A tyrosine in a loop of the target, a bacterial DUF1810 domain-containing protein, was the landmark of this site, facing helices 3 and 4 of an 86-residue minibinder.

Target sequence: MDDPYDLQRFVDAQNPVITQVFEELREGHKRTHWIWFVFPQIEGLGSSPTAERFAISSLAEAQAYLKHPVLSERLREATRLVNDVERRSIEEIFGYPDYMKFRSSMTLFSRATEDNQIFLEALRKYFAGEADTKTLQRI

Starting binder: SNENKKELIKTIEKMARKLKRPKGRKLARQLLRAVENGAPPKEVDELAQKVHDYFYDEHPDDPLGEVFVKYWKLYMEDNGYDAAKQ

Here is the predicted structure of the unmutated complex.
């Protein structure tokens, strides 16, 4: 098996809902429950079974995620849609506390690739360019 | 001036009664004690995130989750905590 991190778990979780995910992001308002597996964060930040299932174990897993042909494209498109939202705060888009999970995810993936402009744009637009220090401490 | 604290405590107690998994209930009790004892806001915020994760995992459509988020946020603001700066 060429999937040492079981990245397939993300594909399986996303497939039934990804059209709805993109629609919600185009509208600038998350309405349904998908943050863990669309904007994954580094292991150790969440504690529920769902948070643990979709935790990214390491920077190496995040790098593999960004090389995955399906997952990389979906993450970049989802991030682009968030960046394109006008006249809304990130808390209005994701709600408290999911907007903090988005910040953690953008921090993680910004460190996982040199081609990271889209993730840094999200941090600049919504978080004053400030990375999530809890994520940085874990990678 | 303790109205947000009182409402947060009530909400945590309700959540603890609804949580099915022992680890989630333990986290809810830890959060309850932290709020009651005036623990540092960072500790309260971290526990609250974990309790929210567990409750949402078991009860995603229960409006109690949104009530919890409301009073958690108000409590943190009352204590001078800016989540965006963390």
């Amino acid at each position: 098996m060429d999937d040492p991190y079981d990245l397939q778990r993300f594909v399986d979780a996303q497939n039934p809902v990804i059209t709805q995910v993109f629609e919600e992001l185009r509208e600038g308002h998350k309405r349904t429950h998908w943050i863990w597996f669309v904007f994954p964060q580094i292991e150790g930040l969440g504690s529920s079974p769902t948070a643990e299932r979709f935790a990214i174990s390491s920077l190496a897993e995040a790098q593999a995620y960004l090389k995955h042909p399906v997952l990389s494209e979906r993450l970049r498109e989802a991030t682009r849609l968030v960046n394109d939202v006008e006249r809304r705060s990130i808390e209005e888009i994701f709600g408290y506390p999911d907007y903090m999970k988005f910040r953690s995810s953008m921090t993680l993936f910004s460190r996982a690739t040199e081609d990271n402009q889209i993730f840094l744009e999200a941090l600049r637009k919504y978080f004053a360019g400030e990375a999530d220090t809890k994520t940085l401490q874990r990678i | 001036s303790n109205e947000n604290k009182k409402e947060l405590i009530k909400t945590i107690e309700k959540m603890a009664r609804k949580l099915k998994r022992p680890k989630g209930r333990k986290l809810a009790r830890q959060l309850l004690r932290a709020v009651e004892n005036g623990a540092p806001p960072k500790e309260v915020d971290e526990l609250a995130q974990k309790v929210h994760d567990y409750f949402y995992d078991e009860h995603p459509d229960d409006p109690l989750g949104e009530v919890f988020v409301k009073y958690w946020k108000l409590y943190m603001e009352d204590n001078g905590y800016d989540a965006a700066k963390q």

From that tyrosine, target Y96, binder helix 3 reached across to target H33, W36 and the S47 to T50 stretch. Nothing was measured: all structures and effects came from computational prediction. Each variant was compared with the reference, the best design up to that point.

## Glutamine at 46

Predicted affinity after E46->Q was essentially unchanged. Neither side chain at this helix 3 position kept a stable contact with the target, which probably explains why removing the charge mattered little. The starting binder remained the reference.

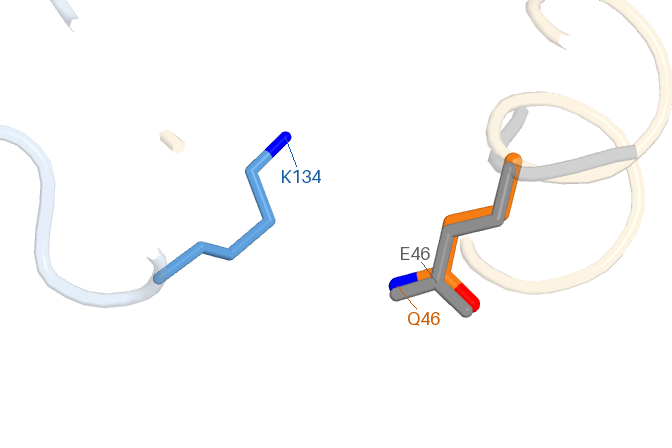
E46->Q near target K134, with the old side chain gray, the new one orange and the target residue blue. Each close-up shows one of several predicted models, with close polar atoms joined by dashes; a bond that most other predictions lack is treated as absent in the text.

## Serine at 40

With P40->S, the modelled hold on the target was neither tighter nor looser. This loop position made no lasting target contact as proline or serine, and proline stayed.

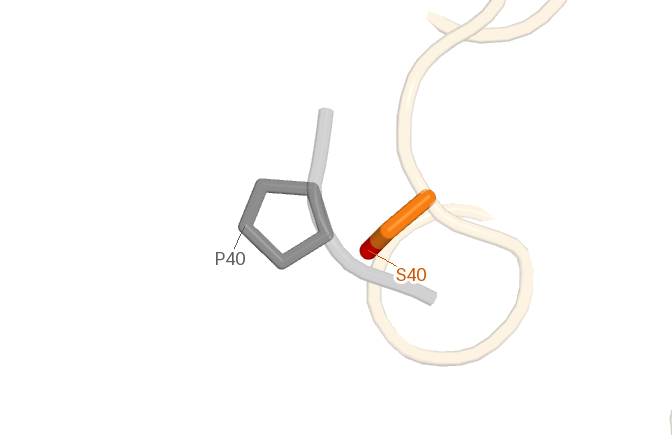
P40->S, with no target residue near enough to draw.

## Leucine at 72

W72->L was predicted to be better than the reference and was carried forward. On helix 4, tryptophan had rested against target Y96 and P97, whereas leucine met only Y96. Binder D45 and Q49 gained hydrogen bonds from their backbones to Y96, and Q49 also packed against it. The smaller side chain may have let the tyrosine settle against helix 3.

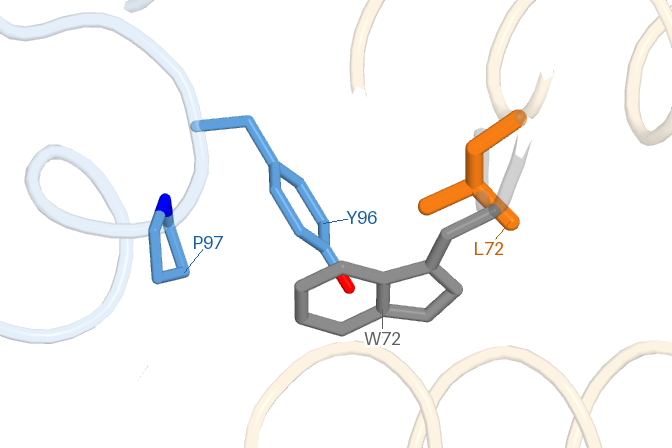
W72->L beside target Y96 and P97.

## Valine at 45

The D45->V variant was expected to bind far less avidly than the reference and was dropped. This helix 3 aspartate had hydrogen-bonded to target Y96 through both side chain and backbone. Valine's side chain cannot hydrogen-bond, a plausible cause, but the variant could not be placed reliably on the target, leaving its contacts unknown.

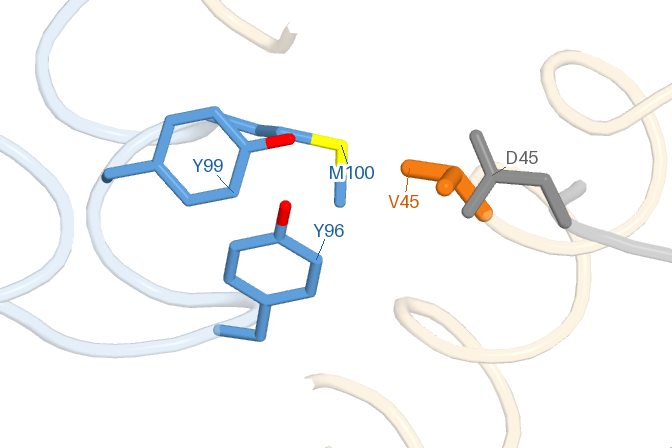
D45->V with target Y96, Y99 and M100.

## Tryptophan at 69

V69->W made for a worse predicted binder, so valine stayed. Valine on helix 4 had lain against target Y96. Tryptophan also reached target G95, but binder Q49 stopped packing against Y96, suggesting that the large ring disturbed the fit around the tyrosine.

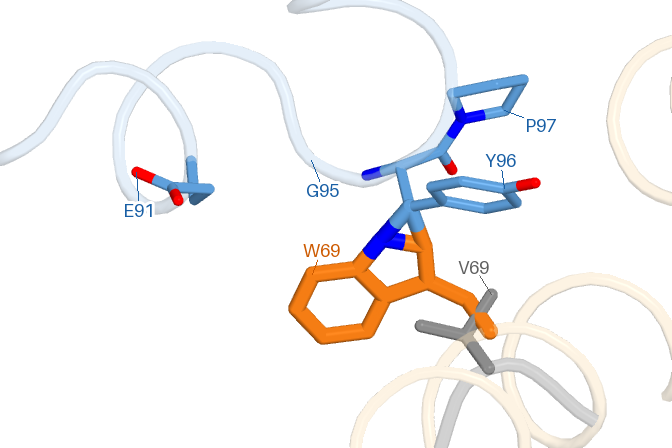
V69->W among target E91, G95, Y96 and P97.

## Leucine at 69

Computed affinity fell after V69->L, and the replacement was set aside. Leucine kept the contact with target Y96 and added P97, while binder Q49 lost its backbone hydrogen bond to Y96. Even modest extra bulk appeared to interfere with a neighbouring interaction.

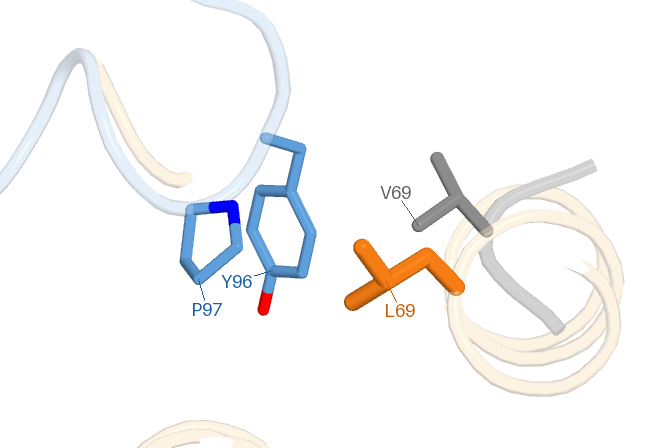
V69->L beside target Y96 and P97.

## Leucine at 83

A83->L tightened the predicted hold and entered the reference. In the binder's tail, alanine had only grazed target Y99 and M100. Leucine packed against target Y96 and hydrogen-bonded through its backbone to Y99, while the backbone of binder Q86 bonded to target R103. A larger nonpolar side chain probably helped anchor the tail.

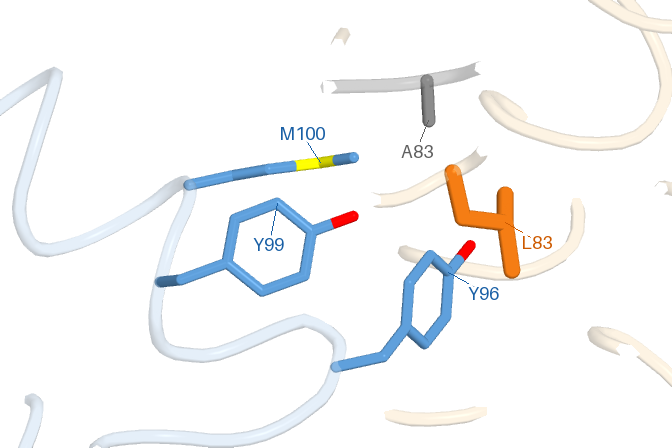
A83->L with target Y96, Y99 and M100.

## Leucine at 54

Y54->L was computed to be roughly equivalent to the reference and was not kept. On helix 3, leucine still touched target S47 and S48 but gave up P49 and the hydrogen bond to the S47 backbone. New hydrogen bonds to S47 from binder K23 and the backbone of binder K50 may have compensated.

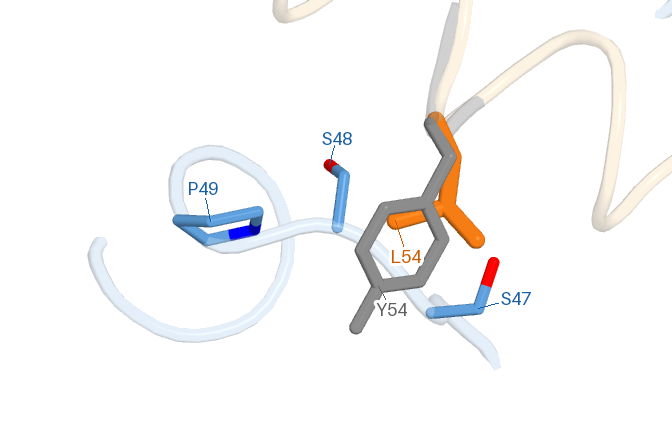
Y54->L alongside target S47, S48 and P49.

## Histidine at 21

The R21->H variant was predicted to bind much less avidly and was discarded. The loop arginine had leaned on target P49; histidine found no stable partner, and the binder shifted. Binder D57 and E58 gained contacts with target W36 and P49 respectively, but binder Q49 lost its grip on target Y96, and binder Y54 its hydrogen bond to target S47. Arginine's reach may have helped set the binder's orientation.

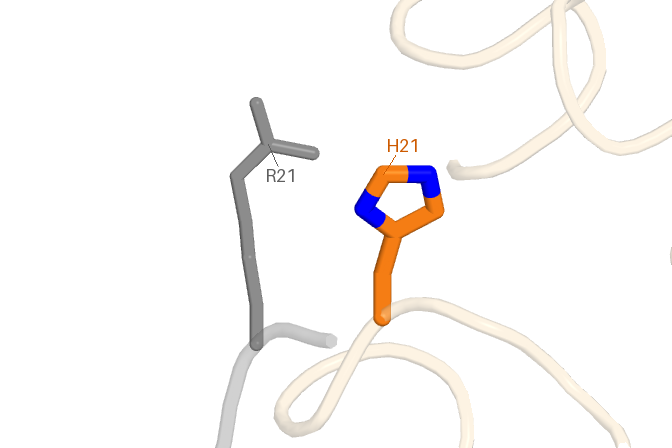
R21->H, with the old binder laid onto the new pose and no target residue near enough to draw.

## Tyrosine at 72

L72->Y made for a poorer binder in the prediction, so leucine was retained. Both touched target Y96. Despite new contacts, including a salt bridge from binder K23 to target E52, hydrogen bonds were lost between the binder's D45 backbone and target Y96, and between binder Y54 and target S47. Like tryptophan, tyrosine seemed too bulky here.

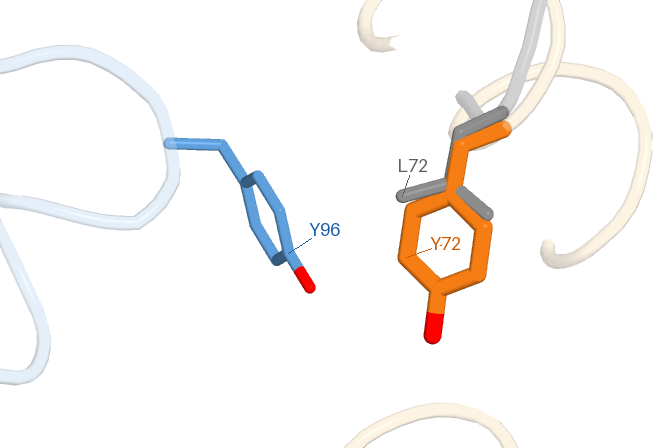
L72->Y next to target Y96.

## Glutamate at 86

Modelled affinity was reduced after Q86->E, and glutamine stayed. Either residue at the binder's end hydrogen-bonded through its backbone to target R103. The replacement added a negative charge, but the contacts did not explain the decline.

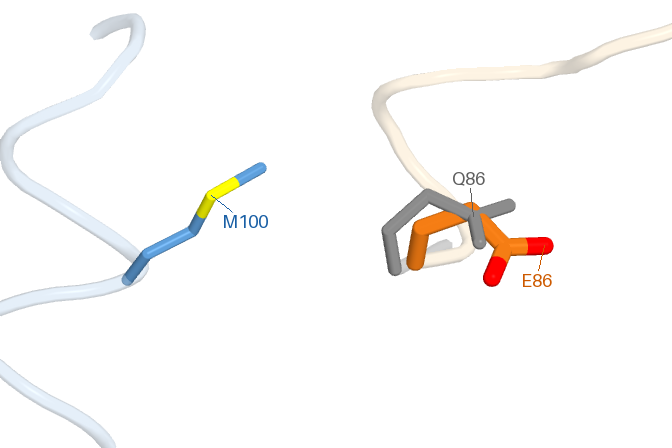
Q86->E near target M100.

## Tyrosine at 27

L27->Y left the computed hold about where it was and was not adopted. Both side chains on helix 2 merely brushed target S47. Binder D57 lost its hydrogen bond to the backbone of target T50, at no evident cost.

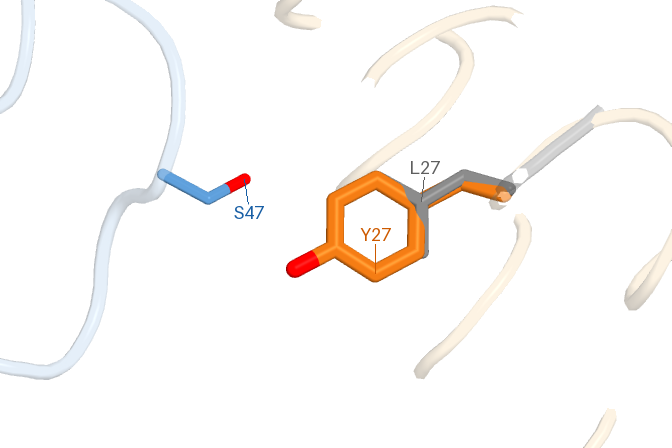
L27->Y near target S47.

## Serine at 48

A48->S was predicted to be on a par with the reference, which stood. This helix 3 position only skimmed target Y96 either way. Binder D53 gained hydrogen bonds to target W36 and S48, perhaps offsetting the loss of a salt bridge that binder E46 had by then formed with target K134.

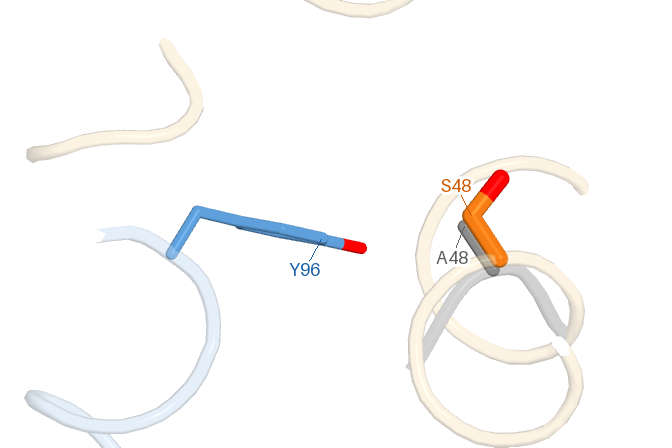
Binder A48->S near target Y96.

## Leucine at 57

The D57->L variant was expected to bind far less avidly and was rejected. The helix 3 aspartate had sat against target S48 and hydrogen-bonded to the side chain and backbone of target T50. Leucine touched target P49 instead, while binder R21 lost that proline and binder P60 lost target H33. A carboxylate suits the exposed backbone amides at the start of a helix, and leucine probably left this polar spot unsatisfied.

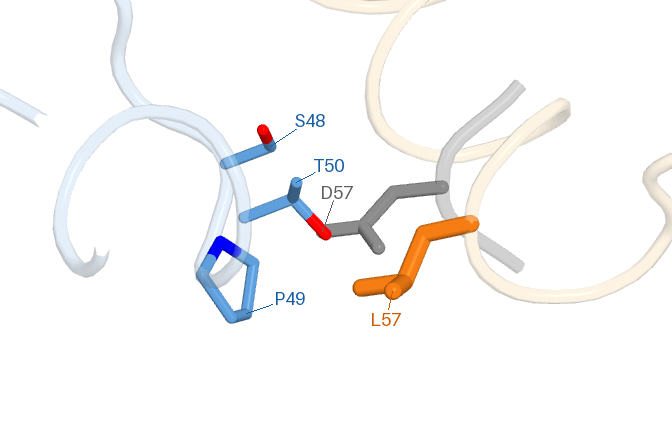
D57->L with target S48, P49 and T50.

## Isoleucine at 56

Y56->I made for a better predicted binder and became the reference. On helix 3, isoleucine kept the packing against target H33 and W36 without tyrosine's hydrogen bond to H33, and binder P60 stopped packing against that histidine. Binder D53 gained hydrogen bonds to target W36 and S48. A more compact side chain may have fitted better, since those same bonds had accompanied A48->S without a net benefit.

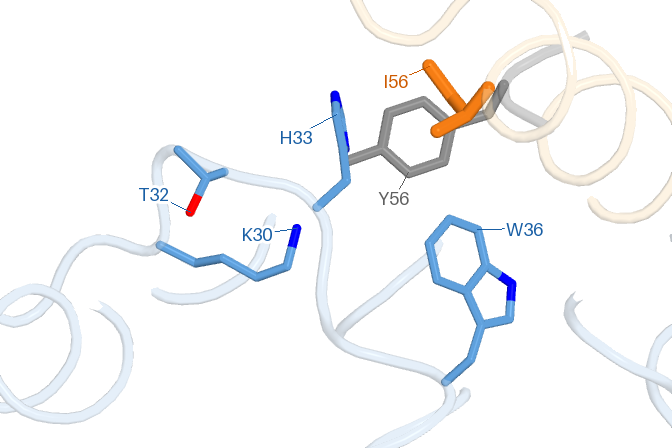
Y56->I among target K30, T32, H33 and W36.

## Tyrosine at 83

Predicted affinity dropped after L83->Y, so leucine remained. Tyrosine still lay against target Y96, but its backbone no longer bonded to target Y99, and binder K73 lost its salt bridge with target E91. The ring may have been too large to seat the tail as leucine did.

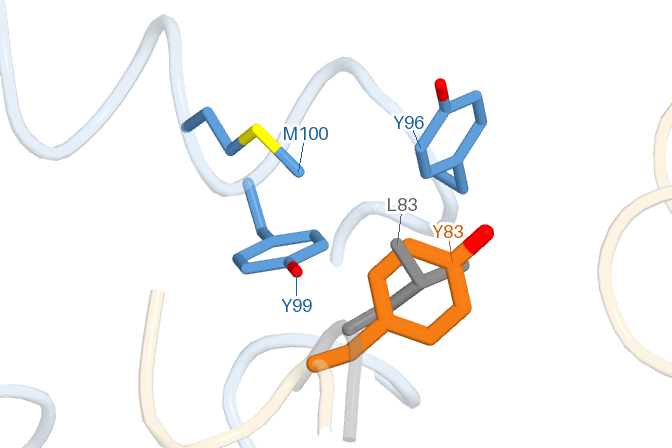
L83->Y with target Y96, Y99 and M100.

## Phenylalanine at 69

With V69->F, the modelled hold was far looser, and valine was kept. Phenylalanine touched target E91 as well as Y96, while the salt bridge from binder E46 to target K134 disappeared. Crowding was again plausible, though size alone could not explain a heavier penalty than tryptophan's.

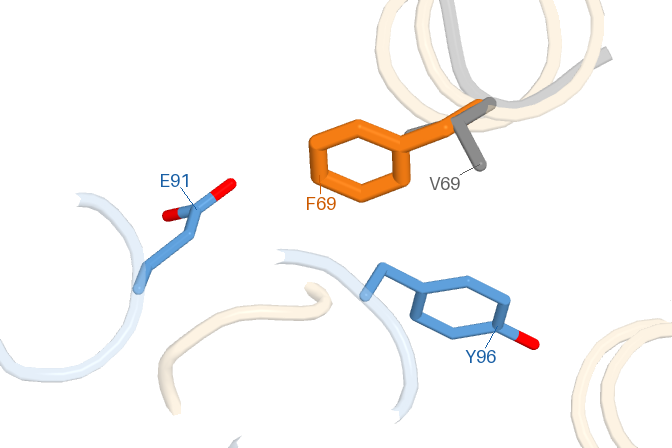
V69->F beside target E91 and Y96.

## The design and the site

The best design overall carried Y56->I/W72->L/A83->L. It was predicted to be far better than the start, with a confidently modelled interface.

Final binder: SNENKKELIKTIEKMARKLKRPKGRKLARQLLRAVENGAPPKEVDELAQKVHDYFIDEHPDDPLGEVFVKYLKLYMEDNGYDLAKQ

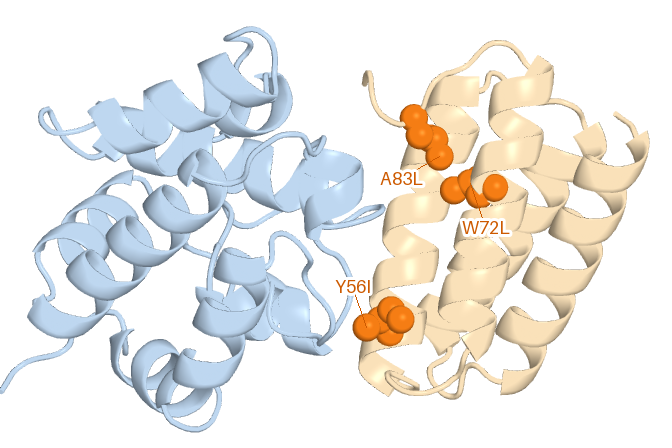
The final complex, with the target pale blue, the binder pale orange and the Y56->I/W72->L/A83->L side chains as orange spheres.

The predictions favored surrounding target Y96 with hydrogen bonds from binder D45 and Q49 and with aliphatic side chains of the appropriate size: valine at 69 and leucines at 72 and 83. Across the site, they favored binder isoleucine at 56 against target H33 and W36, aspartate at 57 to bond with target T50, and arginine at 21 against target P49. Binder E46, D53 and K73 supplied salt bridges to target K134, K101 and E91 respectively, though no variant isolated the value of those bridges.

Binder positions 27, 40, 46, 48 and 54 tolerated the replacement tried at each. The predictions argued against aromatic rings at 69, 72 or 83, even leucine at 69, nonpolar replacements for the aspartates at 45 and 57, histidine at 21 and glutamate at 86.